Mutations in an antibody Fv against 7,8-dihydroneopterin aldolase

The starting design was an antibody Fv that lay across the strands of a gammaproteobacterial 7,8-dihydroneopterin aldolase and reached onto a neighbouring helix and loops. All structures and binding effects described here came from computation, not experiment, and may be mistaken.

Target sequence: MFWSSSVATIFIEQLCVETLIGIHDWERKVPQALYFDIEAEADISAAAKSDSIDDALNYTAMAEAIEQFVYESKRLLLESLVQDLAAYLLKQFTAVQNLQITVRKPQAIAAADCAGIRVQVSRN

Starting design: VH: EVQLVESGGGLVKPGGSLRLSCAASGFTISNYRMNWVRQAPGKGLEWVSSISKRFGFTYYPDSLKGRFTISRDSAKNSLYLQMNSLRADDTAVYYCARGPLSITKRTVGVLQYWGQGTLVTVSS VL: QPVLTQPPSVSGAPGQRITISCTGSSSNTRRQGHVHWYQQLPGTAPKLLIYGDNKRASGVPDRFSGSKSGTSASLAITGLQAEDEADYYCQSADGSIGGILTFGTGTKVTVL

Modelled complex:
Amino acid sequence: MFWSSSVATIFIEQLCVETLIGIHDWERKVPQALYFDIEAEADISAAAKSDSIDDALNYTAMAEAIEQFVYESKRLLLESLVQDLAAYLLKQFTAVQNLQITVRKPQAIAAADCAGIRVQVSRN
Amino acid sequence: EVQLVESGGGLVKPGGSLRLSCAASGFTISNYRMNWVRQAPGKGLEWVSSISKRFGFTYYPDSLKGRFTISRDSAKNSLYLQMNSLRADDTAVYYCARGPLSITKRTVGVLQYWGQGTLVTVSS
Amino acid sequence: QPVLTQPPSVSGAPGQRITISCTGSSSNTRRQGHVHWYQQLPGTAPKLLIYGDNKRASGVPDRFSGSKSGTSASLAITGLQAEDEADYYCQSADGSIGGILTFGTGTKVTVL
């Protein structure tokens, strides 16, 4: 009798978080929307077998954690914010093995739709 | 069940002040973007103010800045609109409206639930 | 300030298809957010119909549909019914800030 683990990518697309970000004087005073894409690889075997919300990776809790982290952040740069956010999410959500975070800042470059940063981190 | 009940409308003289309230039930008010929208008799909808979830950033159109103040009280689960220096053209039905649970690029600005409105009449 | 322009009125016979346009200012096309639509029956508060350009809100019949192309959005009502006689508003938010909301000028739909 054999079973294999079920590994899935759980994702959140374009989560909007309004915060103060950036170094310019106006950025210190006017909130900006940041848009987050999250891709988290996790073992979903327990949730798939049990059909239990307690066993599932809770993407609602993850969205709330992202919002809280960004609200409490004192970072000026997207690079610092997203690196620290990635570490925080791995610590808070132990089922996650690999995590990719993309953050987009629509007002960063006037001629572009956005500028942003993407990080990939693994548990280890 | 989600409910929004506005109150505090009435007749007020030009130059006066009025505070509107919106009692929320079925959800925790600080977990959602909350909004005021008004409609003058026989006219279209006009956005008045918003307050962001968790962070509490406030937003106003340029024409209303300095006269109107949005706030919320989590202990009373209520939203407020303080209106000062009222003019005849502030006469309208004022609606309280709630945004969606998750704010994404696709849902930013959505007004998912609305109250019944409260009438403000500014007249001599 | 951005303006979302709608025709003041649109009419149709029962069973027909009508469309309501919603056109934004040309200066904001790169930053224009998704468009949402509301129905306001006489004497009532507005009700969400369509969000994110083309997604129906819960309980909205599939004869209501939305689309967006460039700076213009459209609400279509097929199989027009007497109870569809209402005011319709488009609305968007500034995608970079998220807190600035703009309603369209409104369209009165008359069923003949």

Antibody residues carry a VH or VL label, and numbering is sequential along each chain. In CDR-H3, VH Ile103 and VH Lys105 formed backbone hydrogen bonds with target Cys16 and Gln14. VH Arg33, VH Phe57 and VH Tyr59 surrounded target Glu18. Along the target helix, VH Lys53 and VH Arg54 engaged the acidic patch of Glu64 and Glu67, while VH Phe55 rested on Tyr71. CDR-L3 hydrogen-bonded to target Ala33 and Tyr35, and CDR-L1 met the target loop from Gln107 to Asp113. Each step was compared with the parent sequence, meaning the best design up to that point.

1. VH Ser102Phe replaced a CDR-H3 serine that had no stable contact with the target. Predicted affinity was far higher, and the variant became the parent sequence. The ring lay against target Leu15, Thr60, Ala63, Glu64 and Glu67, probably burying nonpolar surface between strand and helix that serine was too small to cover. VH Val108 also gained contact with target Cys16 and Tyr35, although VL Ser96 lost a hydrogen bond to target Gln107.

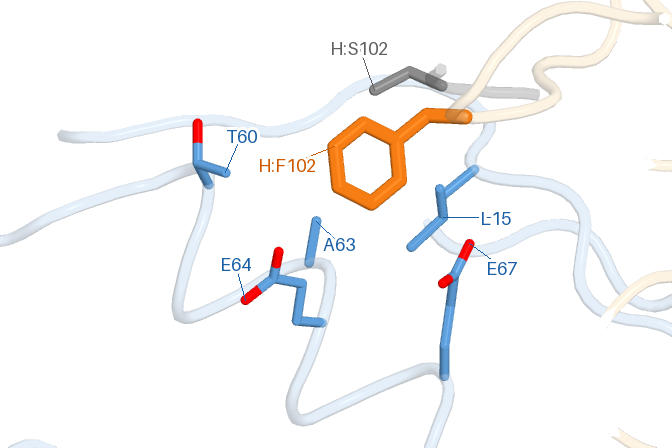
VH Ser102Phe, with the old side chain in gray, the new one in orange, and target Leu15, Thr60, Ala63, Glu64 and Glu67 in blue. The close-ups each come from a single predicted structure, whose polar contacts are dashed; a bond that most other predictions lack is treated as absent in the text.

2. VL Arg30Gly removed a CDR-L1 side chain that touched target Ala111 and hydrogen-bonded to the backbone of target Ala110. Predicted binding was essentially unchanged, and the parent sequence was kept. Glycine made no steady contact, and among other shifts the backbone bond from VL Ser96 to target Ala33 disappeared. The arginine's hold on the loop apparently contributed little.

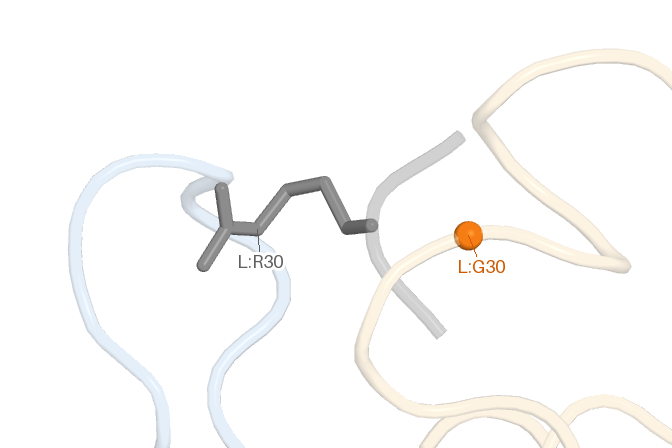
VL Arg30Gly, with the old binder overlaid on the new pose and no target residue near enough to draw.

3. VL Asn28Leu made a CDR-L1 position hydrophobic where asparagine had no lasting target contact. The variant scored level with the parent sequence and was set aside. Leucine did not engage the target either, so it presumably had no interface surface to bury.

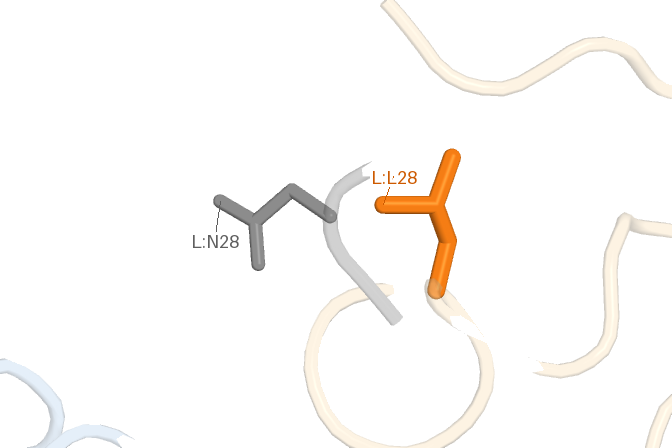
VL Asn28Leu, with the old binder superimposed on the new pose and no target residue within drawing range.

4. VL Gly95Leu added a side chain in CDR-L3, where the glycine backbone hydrogen-bonded to target Tyr35. Predicted binding was improved, and the mutation was carried forward. Leucine kept that bond, and VH Phe57 gained contact with target Glu18. These contacts did not clearly explain the gain, though replacing a flexible glycine may have steadied the loop.

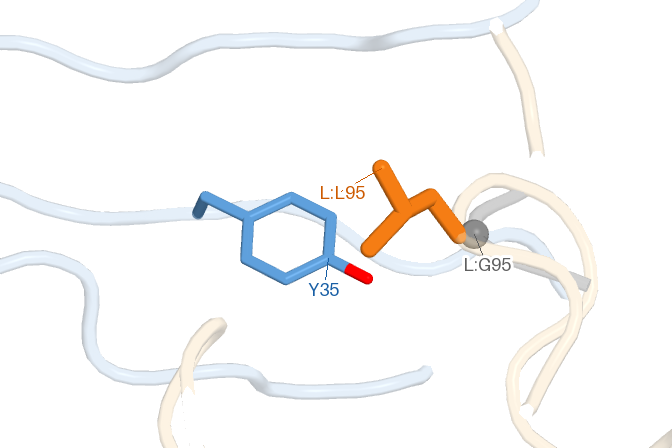
VL Gly95Leu beside target Tyr35.

5. VH Phe55Arg + VH Lys105Arg altered CDR-H2 and CDR-H3 together. The phenylalanine had rested on target Tyr71, while the lysine had lain against target Gln14 and Tyr35 and shared a backbone bond with Gln14. Predicted affinity stayed about the same, so neither mutation was kept. VH Arg55 still touched Tyr71 and added a hydrogen bond to its backbone, and VH Arg105 reproduced the lysine's contacts. Both arginines seemed to fill the existing roles.

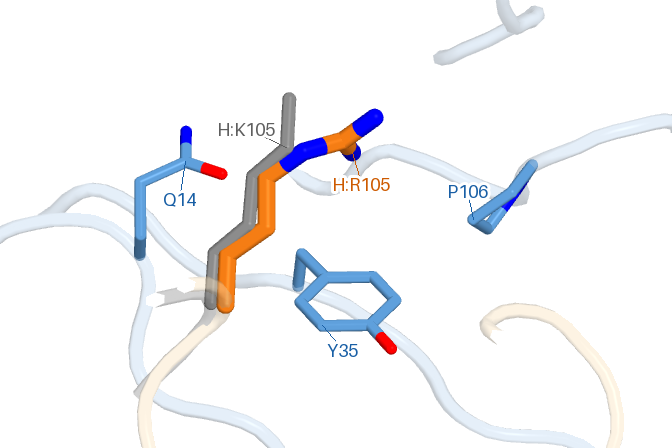
VH Lys105Arg with target Gln14, Tyr35 and Pro106.

6. VL Ser96Gly trimmed a CDR-L3 residue whose backbone bonded to that of target Ala33. The variant scored alongside the parent sequence, which stayed in place. Glycine preserved the bond, and VL Arg30 picked up contact with target Ala112. A main-chain interaction probably had little need of the serine hydroxyl.

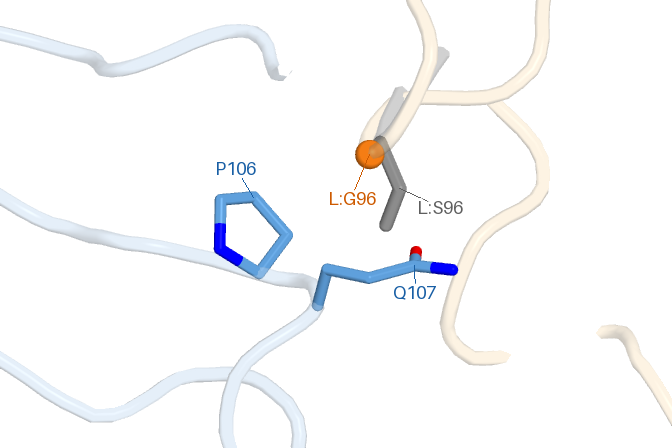
VL Ser96Gly near target Pro106 and Gln107.

7. VH Phe55Arg, this time alone, replaced the ring that lay on target Tyr71. Predicted binding was unchanged, and the mutation was dropped. Arginine again touched Tyr71 and bonded to its backbone, while VH Phe57 lost contact with target Glu18. The arginine's long aliphatic stem may have substituted for the ring, with no net benefit from the extra bond.

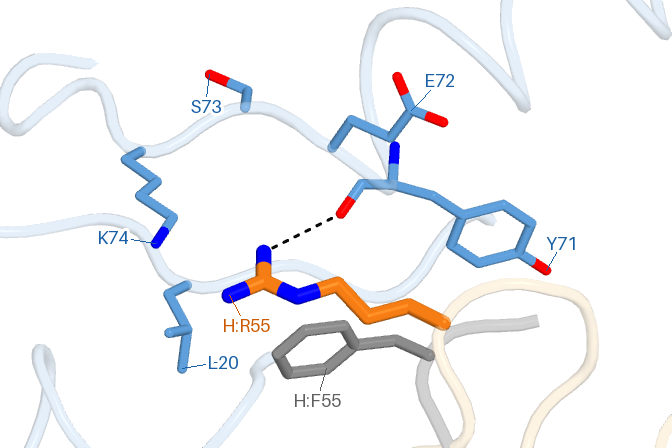
VH Phe55Arg with target Leu20, Tyr71, Glu72, Ser73 and Lys74.

8. VH Phe55Ile + VL Gly98Ala changed the ring on target Tyr71 and a CDR-L3 glycine that only grazed target Ala33. The pair scored above the parent sequence and replaced it. Isoleucine maintained the Tyr71 contact and the alanine met target Glu18, while VH Tyr59 lost contact with target Pro31. A better fit at Tyr71, added packing at Glu18 or a stiffer loop could each have helped, but neither mutation was tested alone.

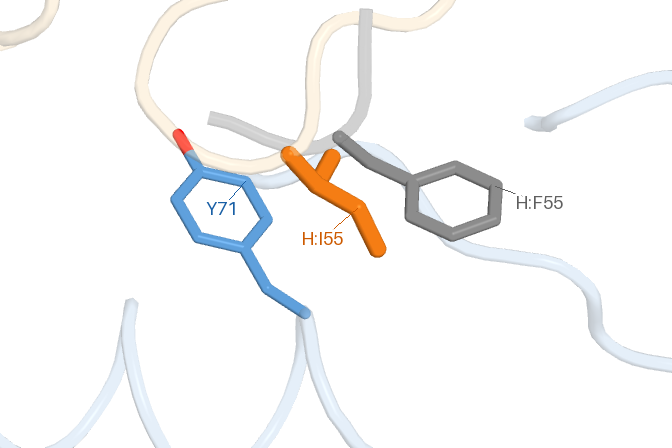
VH Phe55Ile beside target Tyr71.

9. VL Ser96Gly was tried in the new parent sequence, where serine still shared a backbone bond with target Ala33. Predicted affinity was again similar, and serine stayed. The bond survived with glycine, supporting the inference that the backbone made the useful contact here.

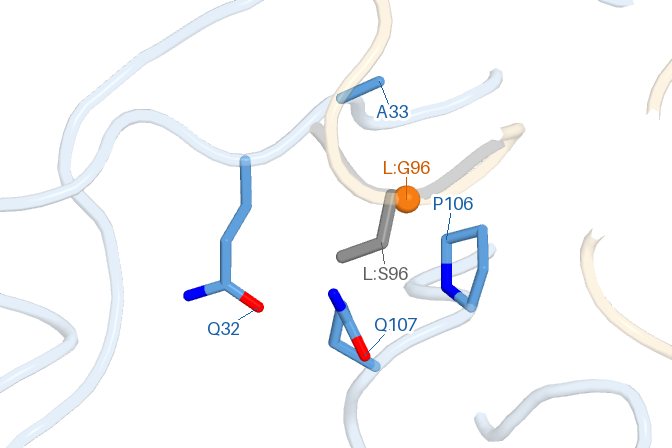
VL Ser96Gly with target Gln32, Ala33, Pro106 and Gln107.

10. VH Leu101Arg put a positive charge in CDR-H3, where leucine had only brushed target Glu67. There was no appreciable change in predicted binding, and leucine was retained. Arginine formed salt bridges with target Glu64 and Glu67, and VH Tyr59 regained target Pro31. The charges were complementary, but the cost of stripping water from them and ordering a flexible side chain may have cancelled the attraction.

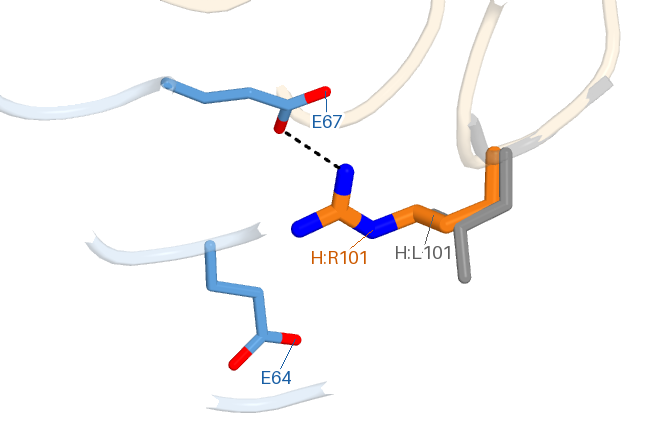
VH Leu101Arg with target Glu64 and Glu67.

11. VH Val108Phe enlarged a CDR-H3 residue that sat against target Cys16. Predicted affinity was lower, so the parent sequence stood. Phenylalanine still touched Cys16, but VH Phe57 lost target Glu18 and Thr19, and VL Ser96 lost its backbone bond to target Ala33. Losses in both antibody chains suggested that the ring was too bulky and shifted the Fv on the strands.

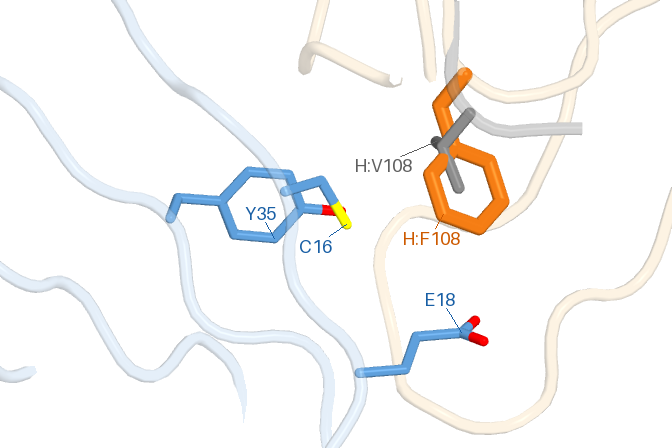
VH Val108Phe with target Cys16, Glu18 and Tyr35.

12. VH Phe57Tyr + VH Phe102Tyr added a hydroxyl to each ring. The first had covered target Glu18, Thr19 and Pro31, and the second had spanned target Leu15 and the helix. The variant scored about even with the parent sequence and was not adopted. VH Tyr57 added target Leu20 and a hydrogen bond to the backbone of target Tyr71, whereas VH Tyr102 held the helix but lost Leu15. Elsewhere, VH Arg54 gained a salt bridge to target Glu67, while VH Ile55 and VL Arg31 lost packing. Gains and losses may have balanced.

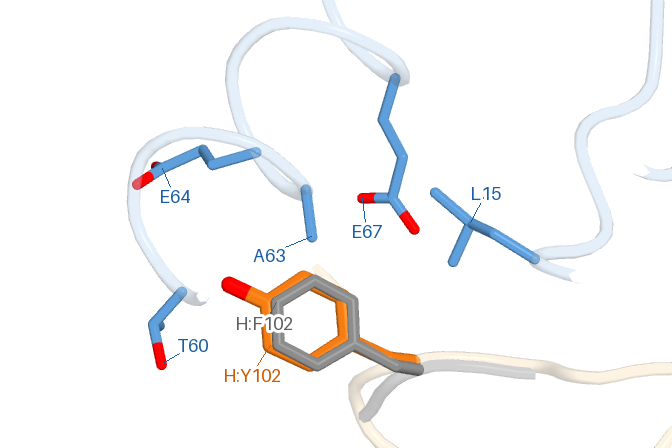
VH Phe102Tyr among target Leu15, Thr60, Ala63, Glu64 and Glu67.

13. VL Ser96Arg placed a long, charged side chain on the residue bonded to the backbone of target Ala33. Predicted binding remained much the same, and the parent sequence was retained. Arginine kept that bond, lay against target Trp26, and hydrogen-bonded to target Gln32 and the backbone of target Gln107. It also approached the target's own Lys105, where repulsion may have offset these additions.

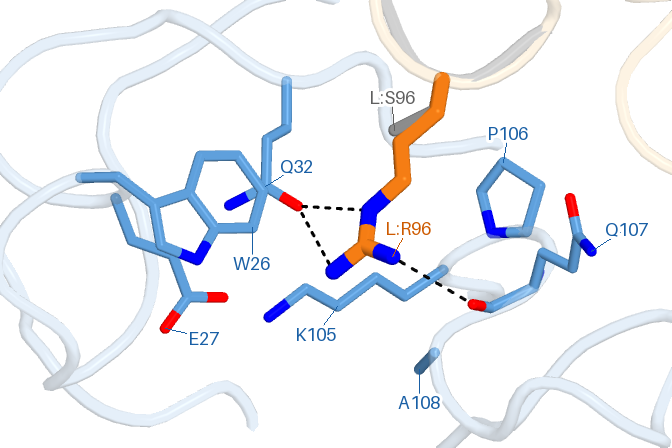
VL Ser96Arg with nearby target residues, including Trp26, Gln32, Lys105 and Gln107.

14. VL Arg30Gly was repeated, now with the arginine touching target Asp113 and forming a salt bridge to it. Predicted affinity hardly moved, and the mutation was not kept. Glycine only skimmed Asp113, and VH Ile55 lost contact with target Tyr71. The arginine had changed partners between models and was dispensable both times, which suggested a loose peripheral contact.

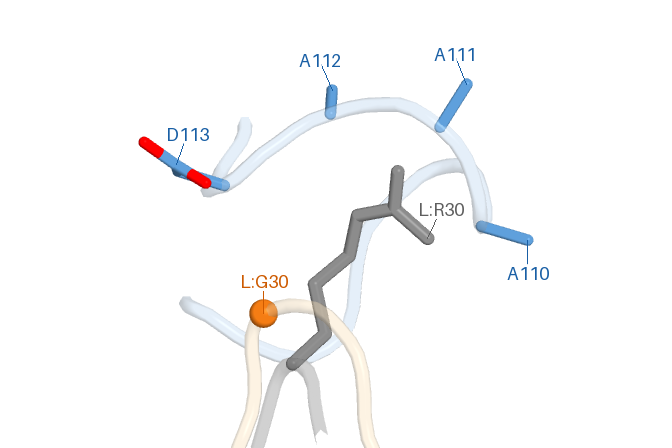
VL Arg30Gly near target Ala110, Ala111, Ala112 and Asp113.

The best design in the series was the variant from step 8, carrying VH Phe55Ile + VH Ser102Phe + VL Gly95Leu + VL Gly98Ala. It scored far above the starting design, and its interface was modelled with confidence.

Final design: VH: EVQLVESGGGLVKPGGSLRLSCAASGFTISNYRMNWVRQAPGKGLEWVSSISKRIGFTYYPDSLKGRFTISRDSAKNSLYLQMNSLRADDTAVYYCARGPLFITKRTVGVLQYWGQGTLVTVSS VL: QPVLTQPPSVSGAPGQRITISCTGSSSNTRRQGHVHWYQQLPGTAPKLLIYGDNKRASGVPDRFSGSKSGTSASLAITGLQAEDEADYYCQSADLSIAGILTFGTGTKVTVL

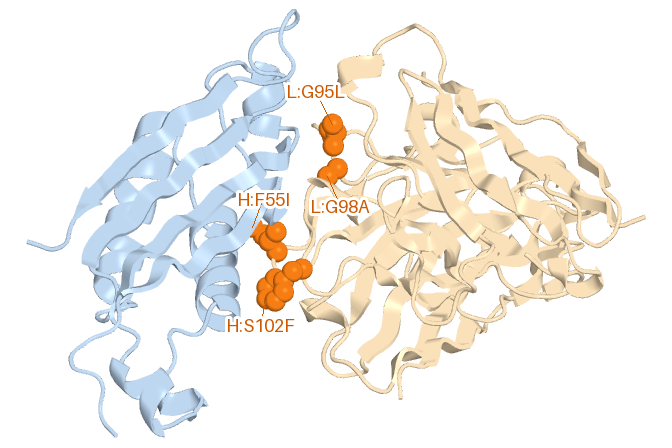
The whole final complex, with the target in pale blue, the binder in pale orange and the side chains that differ from the start as orange spheres.

Against this target, the predictions favored above all an aromatic ring at VH 102, lying between target Leu15 and the helix from Thr60 to Glu67. The interface also rested on backbone bonds from VH 103, VH 105, VL 95 and VL 96 to the target's strands, and on VH Arg33, VH Phe57 and VH Tyr59 around target Glu18. Leucine was preferred to glycine at VL 95, where it also touched target Pro106 in the final model. Isoleucine at VH 55 and alanine at VL 98 were favored as a pair.

VL 28, VL 30 and VL 96 tolerated every replacement tried, and extra salt bridges or hydrogen bonds from arginine at VH 55, VH 101 or VL 96 brought no predicted gain. The change to avoid was a bulky ring at VH 108, where the predictions favored a compact valine against target Cys16.